Designing a minibinder against the UPF0102 protein LAN18_03290 from Acidobacteriota

Target sequence: MPIFARIMFGLVDWAARKGLTDSTAPPARETAKQRARRTGVRGETYAYWYLRRQGYVMVARNFTYRGMKGEIDLVGYDGATIAFVEVKTRTTAGGAFGSPEEAVTYEKQEHLSRMARQFLREYRVGGASFRFDVLAIEAPPGQRPVVRLHKGAFAA

Starting binder sequence: MKDLTVEELLEEVREEFPNLDKDNEEDAEKLLKFLFKKMKENPNIDIIDLMGVFSEAVGGEEDYEDEQEAFEEGTELVEKILEELQ

Predicted structure:
């Protein structure tokens, strides 16, 4: 097994158990918008290795299709089912604002469904069932990430 | 000035490890130690940021071999590295 995979799995396990920082101080020069964007992009990497540890066989990251805006964050097999995974990351612990599990809007669901159909066509995945998952990550500064996986969070 | 961004950290990694060999255990361990030290020095960098930078700098192919062994070995490896940094 490659050293890279061993390290990434170990980091997922470590993050689930301990966390490596005790800092509660936010970056002084980073706006909330910049932090939200940064956290969203990096949360995808954590989600990828988290899903692999959960037994998903990952087949695509950041799937895009020309002529369509946006991307599908992650695509993987959960057994025989193709899961199209939306990763949602928040840096605030619950209470003050909405949960990272906040529903994917109807407009976003329609968009993801259209992109999923393009993926299914392009990769010729004919007999497989598919679904949409949401992986919610709360990663407050200085705290352990909290991960919630919602299988089949919405229907196509 | 002291608020290191993830992009700046990735640049520092590329400068410190210009010939990183993703399949070399010593290189990967050195990078991980470097990143843990940066996280300790920069409270705004968390474990998710570290994983993102590590993954971007190293990259990797998907591996469908016995991942159960990798789960167990990975946990031990990260704990060992963290002990060496204490």
């Amino acid at each position: 097994m490659p050293i890279f995979a061993r390290i990434m799995f170990g980091l997922v396990d470590w993050a689930a158990r301990k966390g490596l920082t005790d800092s509660t101080a936010p970056p002084a020069r980073e706006t909330a918008k910049q932090r939200a964007r940064r956290t969203g992009v990096r949360g995808e990497t954590y989600a990828y290795w988290y899903l692999r540890r959960q037994g998903y066989v990952m087949v695509a990251r950041n799937f895009t299709y020309r002529g369509m805006k946006g991307e599908i964050d992650l695509v993987g097999y959960d057994g025989a089912t193709i899961a199209f995974v939306e990763v949602k990351t928040r840096t605030t612990a619950g209470g003050a604002f909405g949960s990272p599990e906040e529903a994917v809007t109807y407009e976003k669901q329609e968009h993801l469904s259209r992109m999923a159909r393009q993926f299914l066509r392009e990769y010729r995945v004919g007999g497989a069932s598919f679904r949409f998952d949401v992986l919610a990550i709360e990663a407050p500064p200085g705290q352990r990430p909290v991960v919630r996986l919602h299988k089949g969070a919405f229907a196509a | 000035m002291k608020d290191l961004t993830v992009e700046e950290l990735l640049e520092e990694v590329r400068e410190e490890f210009p010939n990183l060999d993703k399949d070399n255990e010593e290189d990967a361990e050195k990078l991980l130690k470097f990143l843990f030290k940066k996280m300790k020095e920069n409270p705004n960098i968390d474990i998710i940021d570290l994983m993102g930078v590590f993954s971007e700098a190293v990259g990797g192919e998907e591996d469908y071999e016995d991942e159960q062994e990798a789960f167990e070995e990975g946990t031990e490896l990260v704990e060992k590295i963290l002990e060496e940094l204490q």

All structures and binding effects described here were predicted from computer models of the interface, not measured.

Mutant 1. D63W was predicted to be tolerated, leaving binding about level with the parent sequence, the best design up to that point. In the binder's loop before helix 4, D63 had made a backbone hydrogen bond to target R52. Tryptophan instead laid its large ring against target R52 and V57. Next door, binder Y64 left target V57 and M58 for P2 and A5, while binder E61 gained a salt bridge to target R61. The loop appeared to trade one set of contacts for another of similar worth, and the replacement was not kept.

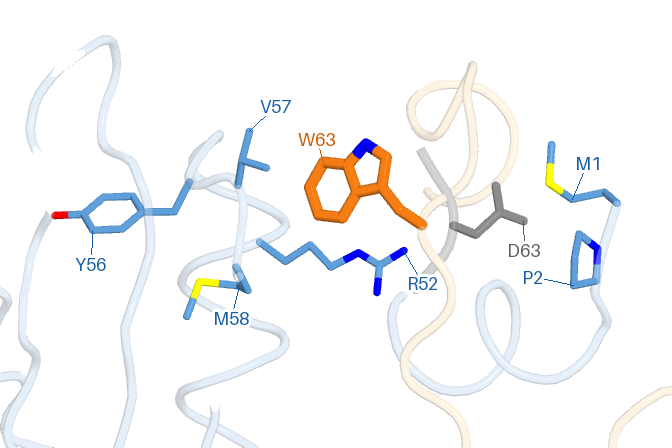
D63W with target M1, P2, R52, Y56, V57 and M58, showing the old side chain in gray, the new one in orange and the target's residues in blue. The close-ups each come from a single predicted structure, whose polar contacts are dashed; the text goes by what most predictions agree on, which may be fewer bonds.

Mutant 2. G59I + E62K gave a poorer predicted binder. In the parent sequence, loop residue G59 had only grazed target F4, and E62 had formed a hydrogen bond with target Y48. The mutant could not be placed reliably, so its contacts were unknown. A branched isoleucine may have strained a loop that relied on glycine's flexibility, or lysine may have given up the hydrogen bond while bringing positive charge near target R52 and R61. The two effects could not be separated, and both replacements were dropped.

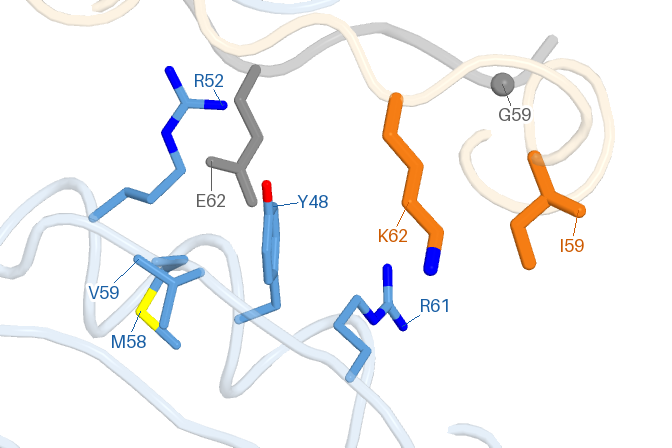
G59I + E62K laid onto the pose of the parent sequence, with target Y48, R52, M58, V59 and R61.

Mutant 3. E25K + V78A was predicted to be harmful. Binder E25, in helix 2, had rested against target I3 and formed a salt bridge with R6, while binder V78, in helix 4, had sat against target G10, L11 and W14. No dependable model of the new complex emerged. Lysine would face a like charge at R6, and alanine would cover less of the hydrophobic patch, so either could have been responsible. The parent sequence stayed as it was.

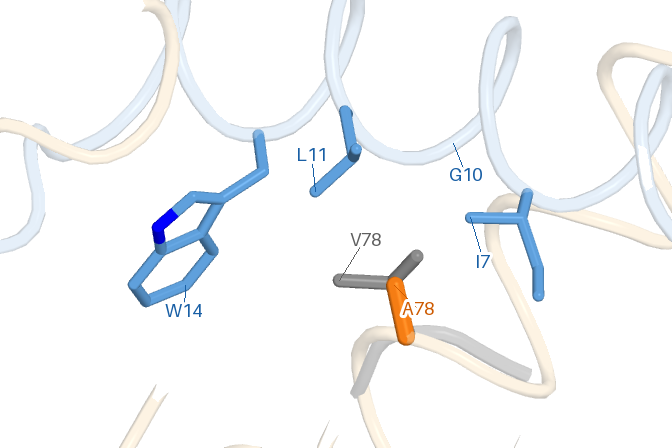
V78A laid onto the pose of the parent sequence, with target I7, G10, L11 and W14.

Mutant 4. V6F produced a far better predicted binder. Valine, in the binder's helix 1, had contacted target R38 and R42. Phenylalanine kept R38 and reached target V41 in place of R42. An aromatic ring can lie along an arginine side chain and also cover a nonpolar neighbor such as valine, which probably explained the good fit. Nearby, binder T5 gained contacts with target R29 and E30, and binder E7 with target Q34, as though the whole segment had settled closer. Binder F54 and L77 lost touch with target M8 and I7, respectively, but the balance was strongly favorable. V6F was carried into the new parent sequence.

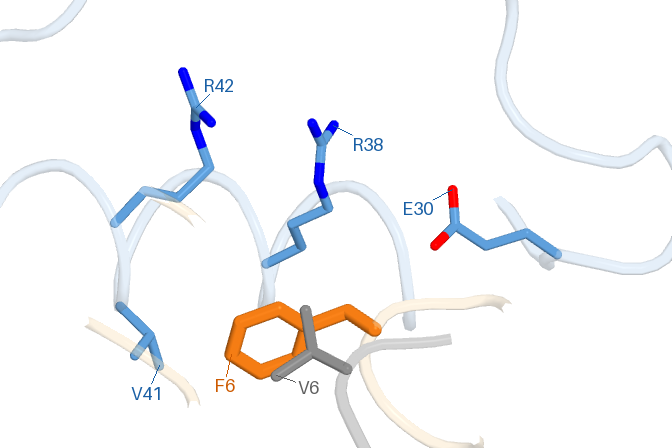
V6F with target E30, R38, V41 and R42.

Mutant 5. P43S + M51H scored far below the parent sequence in predicted binding. Binder P43 lay in a loop and only brushed target residues T21 to T24. Binder M51, in helix 3, was surrounded by target M8, L11, V12, Y46 and W49. The mutant's position on the target was too uncertain to read contacts from. A rigid, polar histidine would be a poor substitute for flexible methionine in such a greasy pocket, making M51H the likelier cause, although losing proline could also have loosened the loop. Neither replacement was retained.

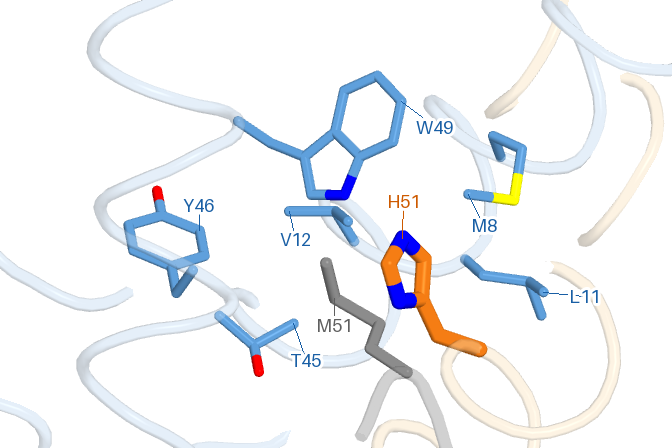
M51H with target M8, L11, V12, T45, Y46 and W49.

Mutant 6. E7I + E29R was predicted to be harmless, with no clear gain. In the binder's helix 1, isoleucine preserved the contacts that E7 had made with target Q34 and R37, but could not form its salt bridge to R37. In helix 2, E29 had scarcely reached target I7, and the new arginine came close to the like charge of target R6. Both changes looked electrostatically unfavorable, so the contacts did not fully explain the result; nonpolar contact from isoleucine may have compensated. The pair was set aside.

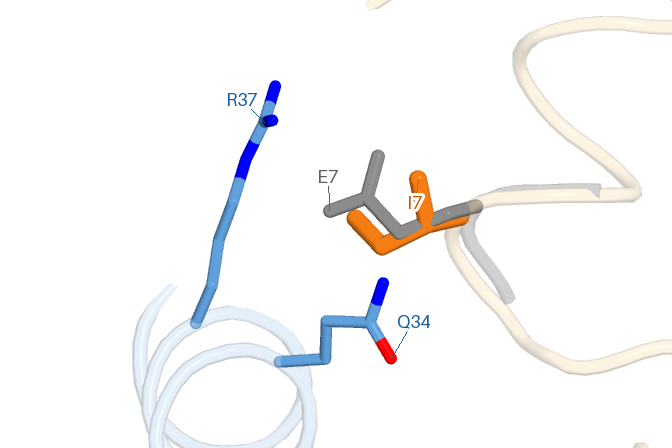
E7I with target Q34 and R37.

Mutant 7. I47V + Q68E was predicted to be advantageous. In the binder's helix 3, valine met the same target residues as isoleucine had, L11, W14 and A15, despite being one carbon smaller. In helix 4, Q68 had lacked a consistent partner, whereas the negatively charged E68 formed a salt bridge with target R53. Binder F71 also gained contact with target D13, and binder L50 lost contact with target L11. The new charge pair was the most plausible source of the improvement, but neither replacement was tested alone. Both joined V6F in the parent sequence.

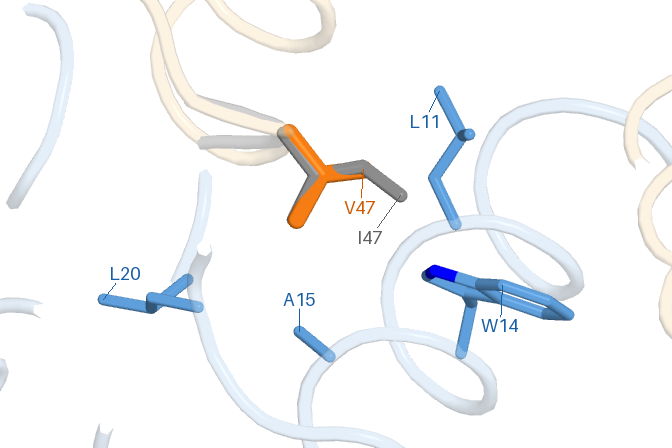
I47V with target L11, W14, A15 and L20.

Mutant 8. With D63E, predicted binding was essentially unchanged. The longer acidic side chain left the binder loop's backbone hydrogen bond to target R52 intact, and binder E65 picked up a contact with target M1. A bond made through the backbone places few demands on the side chain. Since aspartate, glutamate and tryptophan had all performed similarly, position 63 appeared permissive. The parent sequence kept its aspartate.

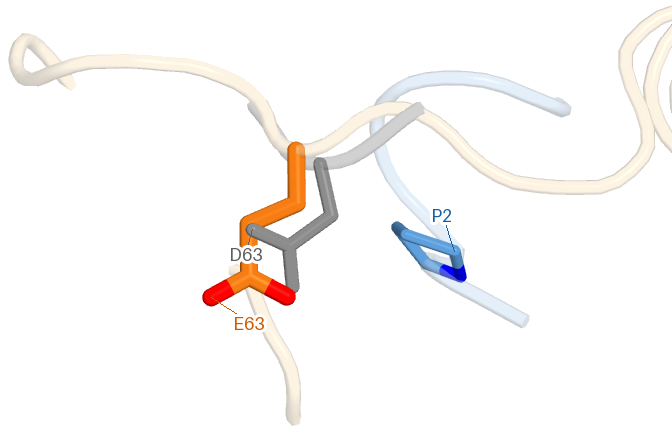
D63E with target P2.

Mutant 9. M51A + E65S was predicted to be severely damaging. Binder M51 had filled the pocket lined by target M8, L11, V12, T45, Y46 and W49, while loop residue E65 had made only glancing contact with target M1. The modelling found no convincing arrangement for the mutant. Alanine would leave most of the pocket empty. Together with mutant 5, this suggested that the site needed both bulk and nonpolar character, though a second replacement accompanied the change at position 51 each time. The pair was discarded.

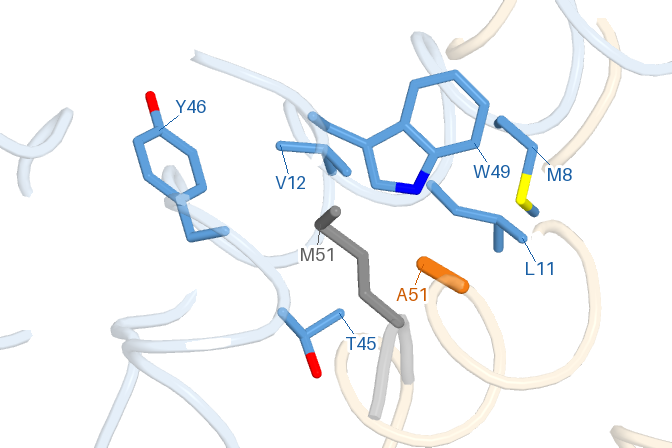
M51A with target M8, L11, V12, T45, Y46 and W49.

Mutant 10. N24D scored about level with the parent sequence in predicted binding. This binder loop position, just before helix 2, lay at the fringe of target I3 with either residue. Aspartate has nearly the shape of asparagine, and its added charge found no partner, so there was presumably little to gain or lose. It was not adopted.

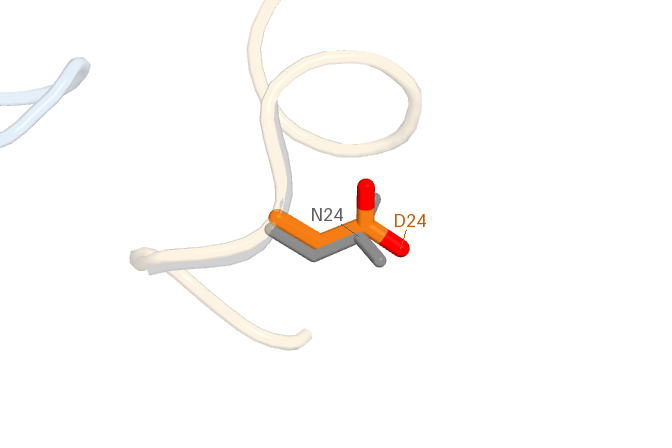
N24D, with no target residue near enough to be drawn.

Mutant 11. S55G made a poorer predicted binder. From the binder's helix 3, S55 had formed a hydrogen bond with target R61. Glycine lost that bond and only skimmed target F4 and M8. Farther away, binder E68 lost its salt bridge to target R53 and binder F71 its contact with target D13, which new contacts from binder E7 and T75 apparently did not offset. The missing hydroxyl probably mattered, and glycine's tendency to destabilize helices may have added to the cost. Serine remained.

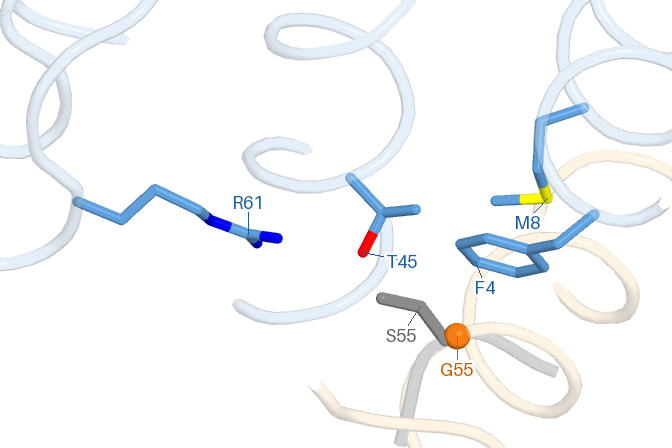
S55G with target F4, M8, T45 and R61.

Mutant 12. E8N + E25Q was predicted to be tolerated, without improving on the parent sequence. Binder E8, in helix 1, had formed a salt bridge with target R29, and asparagine found no lasting partner. Binder Q25 stayed against target I3 but lacked the salt bridge that E25 had made to R6. Contacts also shifted around binder D3, T5 and P43. These salt bridges therefore seemed dispensable, perhaps because water competes well for exposed charges. Neutralizing E25 was a milder step than reversing its charge, so the cause of the loss in mutant 3 remained open. Neither replacement was carried forward.

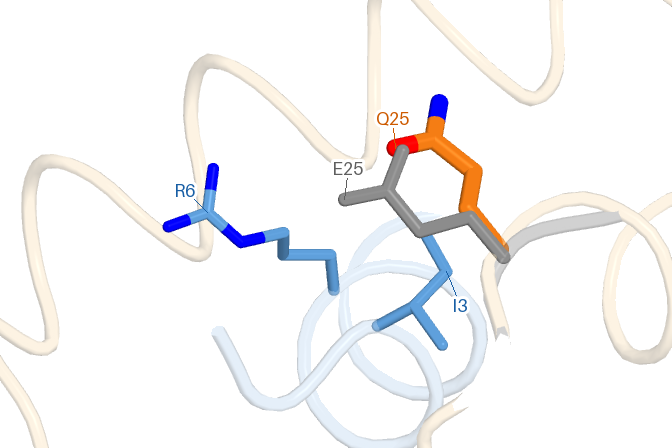
E25Q with target I3 and R6.

Mutant 13. T5R + L82A yielded a much poorer predicted binder. Binder T5, just before helix 1, had nestled against target P27, R29 and E30. Arginine kept only faint contact with the last two, and neighboring binder E7 lost target Q34. In helix 4, A82 still touched target W14, as L82 had, and binder F36 now reached W14 too. A long, positive side chain may have fitted badly beside target R29, while alanine probably covered less of the tryptophan ring. The loss could not be assigned to one replacement, and both were rejected.

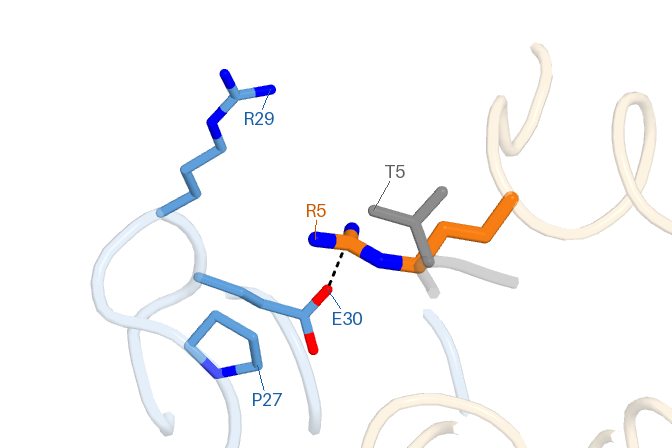
T5R with target P27, R29 and E30.

Mutant 14. D3P was predicted to be harmless but no more helpful than aspartate. Near the binder's N terminus, proline gave up the contact with target P27 and retained the backbone hydrogen bond to target R29. Binder K2 gained contact with target R29, and binder E7 with target R37. As at position 63, an interaction made by the backbone survived a change of side chain. The parent sequence was left unaltered.

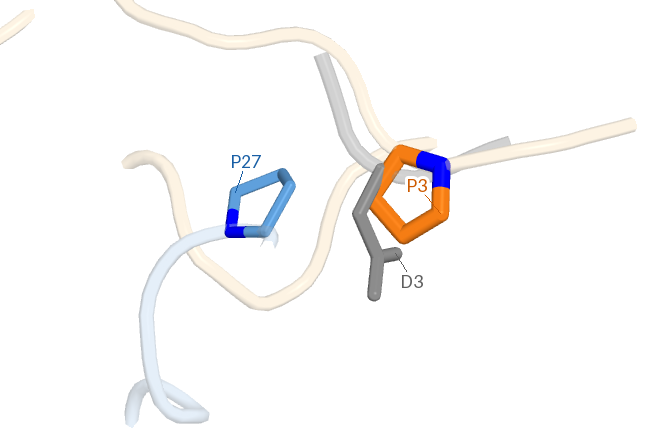
D3P with target P27.

Mutant 15. For F6V + T75L, predicted binding fell far below that of the parent sequence. Binder F6 had lain against target R38 and V41, and T75, in helix 4, against target D13. The mutant had no trustworthy docked structure. F6V undid the large gain of mutant 4, so removal of the ring was probably a major cause. Leucine may have contributed by placing a larger, nonpolar group beside the charged D13. Both replacements were abandoned.

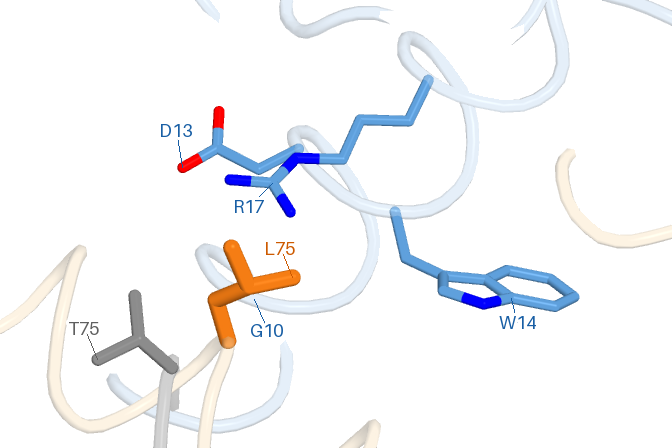
T75L with target G10, D13, W14 and R17.

Mutant 16. E7R was predicted to be very harmful. Binder E7 had touched target Q34 and formed a salt bridge with R37, whereas arginine held no stable contact. Nearby, binder D3 lost its backbone hydrogen bond to target R29, and T5 came away from target P27 and R29, although binder F36, L50 and T75 gained contacts elsewhere. Because uncharged isoleucine had been tolerated here in mutant 6, loss of the salt bridge alone was an unlikely explanation. More probably, repulsion from target R37 disturbed the binder's N-terminal segment. Glutamate was retained.

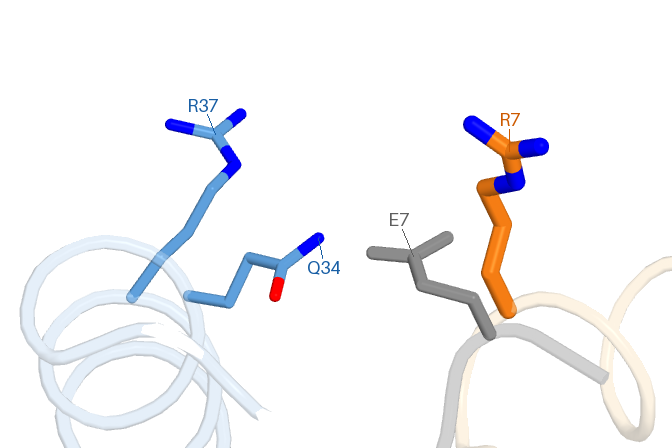
E7R with target Q34 and R37.

The best design overall was mutant 7, which carried V6F + I47V + Q68E. It was a far better predicted binder than the starting sequence, and its interface was modelled with confidence.

Final binder sequence: MKDLTFEELLEEVREEFPNLDKDNEEDAEKLLKFLFKKMKENPNIDVIDLMGVFSEAVGGEEDYEDEEEAFEEGTELVEKILEELQ

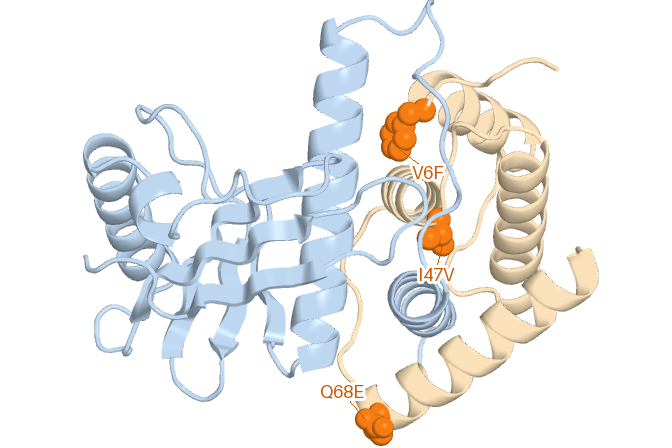
The whole final complex, with the target in pale blue, the binder in pale orange and the side chains that differ from the start as orange spheres.

Taken together, the predictions favored a binder with a well-filled hydrophobic center. Its apparent anchor was a long, nonpolar side chain at binder position 51, in the pocket formed by target M8, L11, V12, T45, Y46 and W49. Binder V47, V78 and L82 covered the adjoining surface around target W14. The clearest single gain came from an aromatic ring at binder position 6, against target R38 and V41. A small hydrogen-bonding residue at binder position 55, facing target R61, was preferred to glycine.

Around that center, the predictions favored acidic or neutral side chains opposite the target's many arginines. Glutamate at binder position 68, paired with target R53, was part of an advantageous mutant, while the salt bridges from binder positions 7, 8 and 25 appeared expendable. Binder positions 3, 24 and 63 accepted the replacements tried. The predictions argued most directly against positive charge at position 7, beside target R37. On the less certain evidence of paired replacements, they also disfavored positive charge at positions 5, 25 and 62, a polar or small residue at 51, and trimming 78 or 82 to alanine.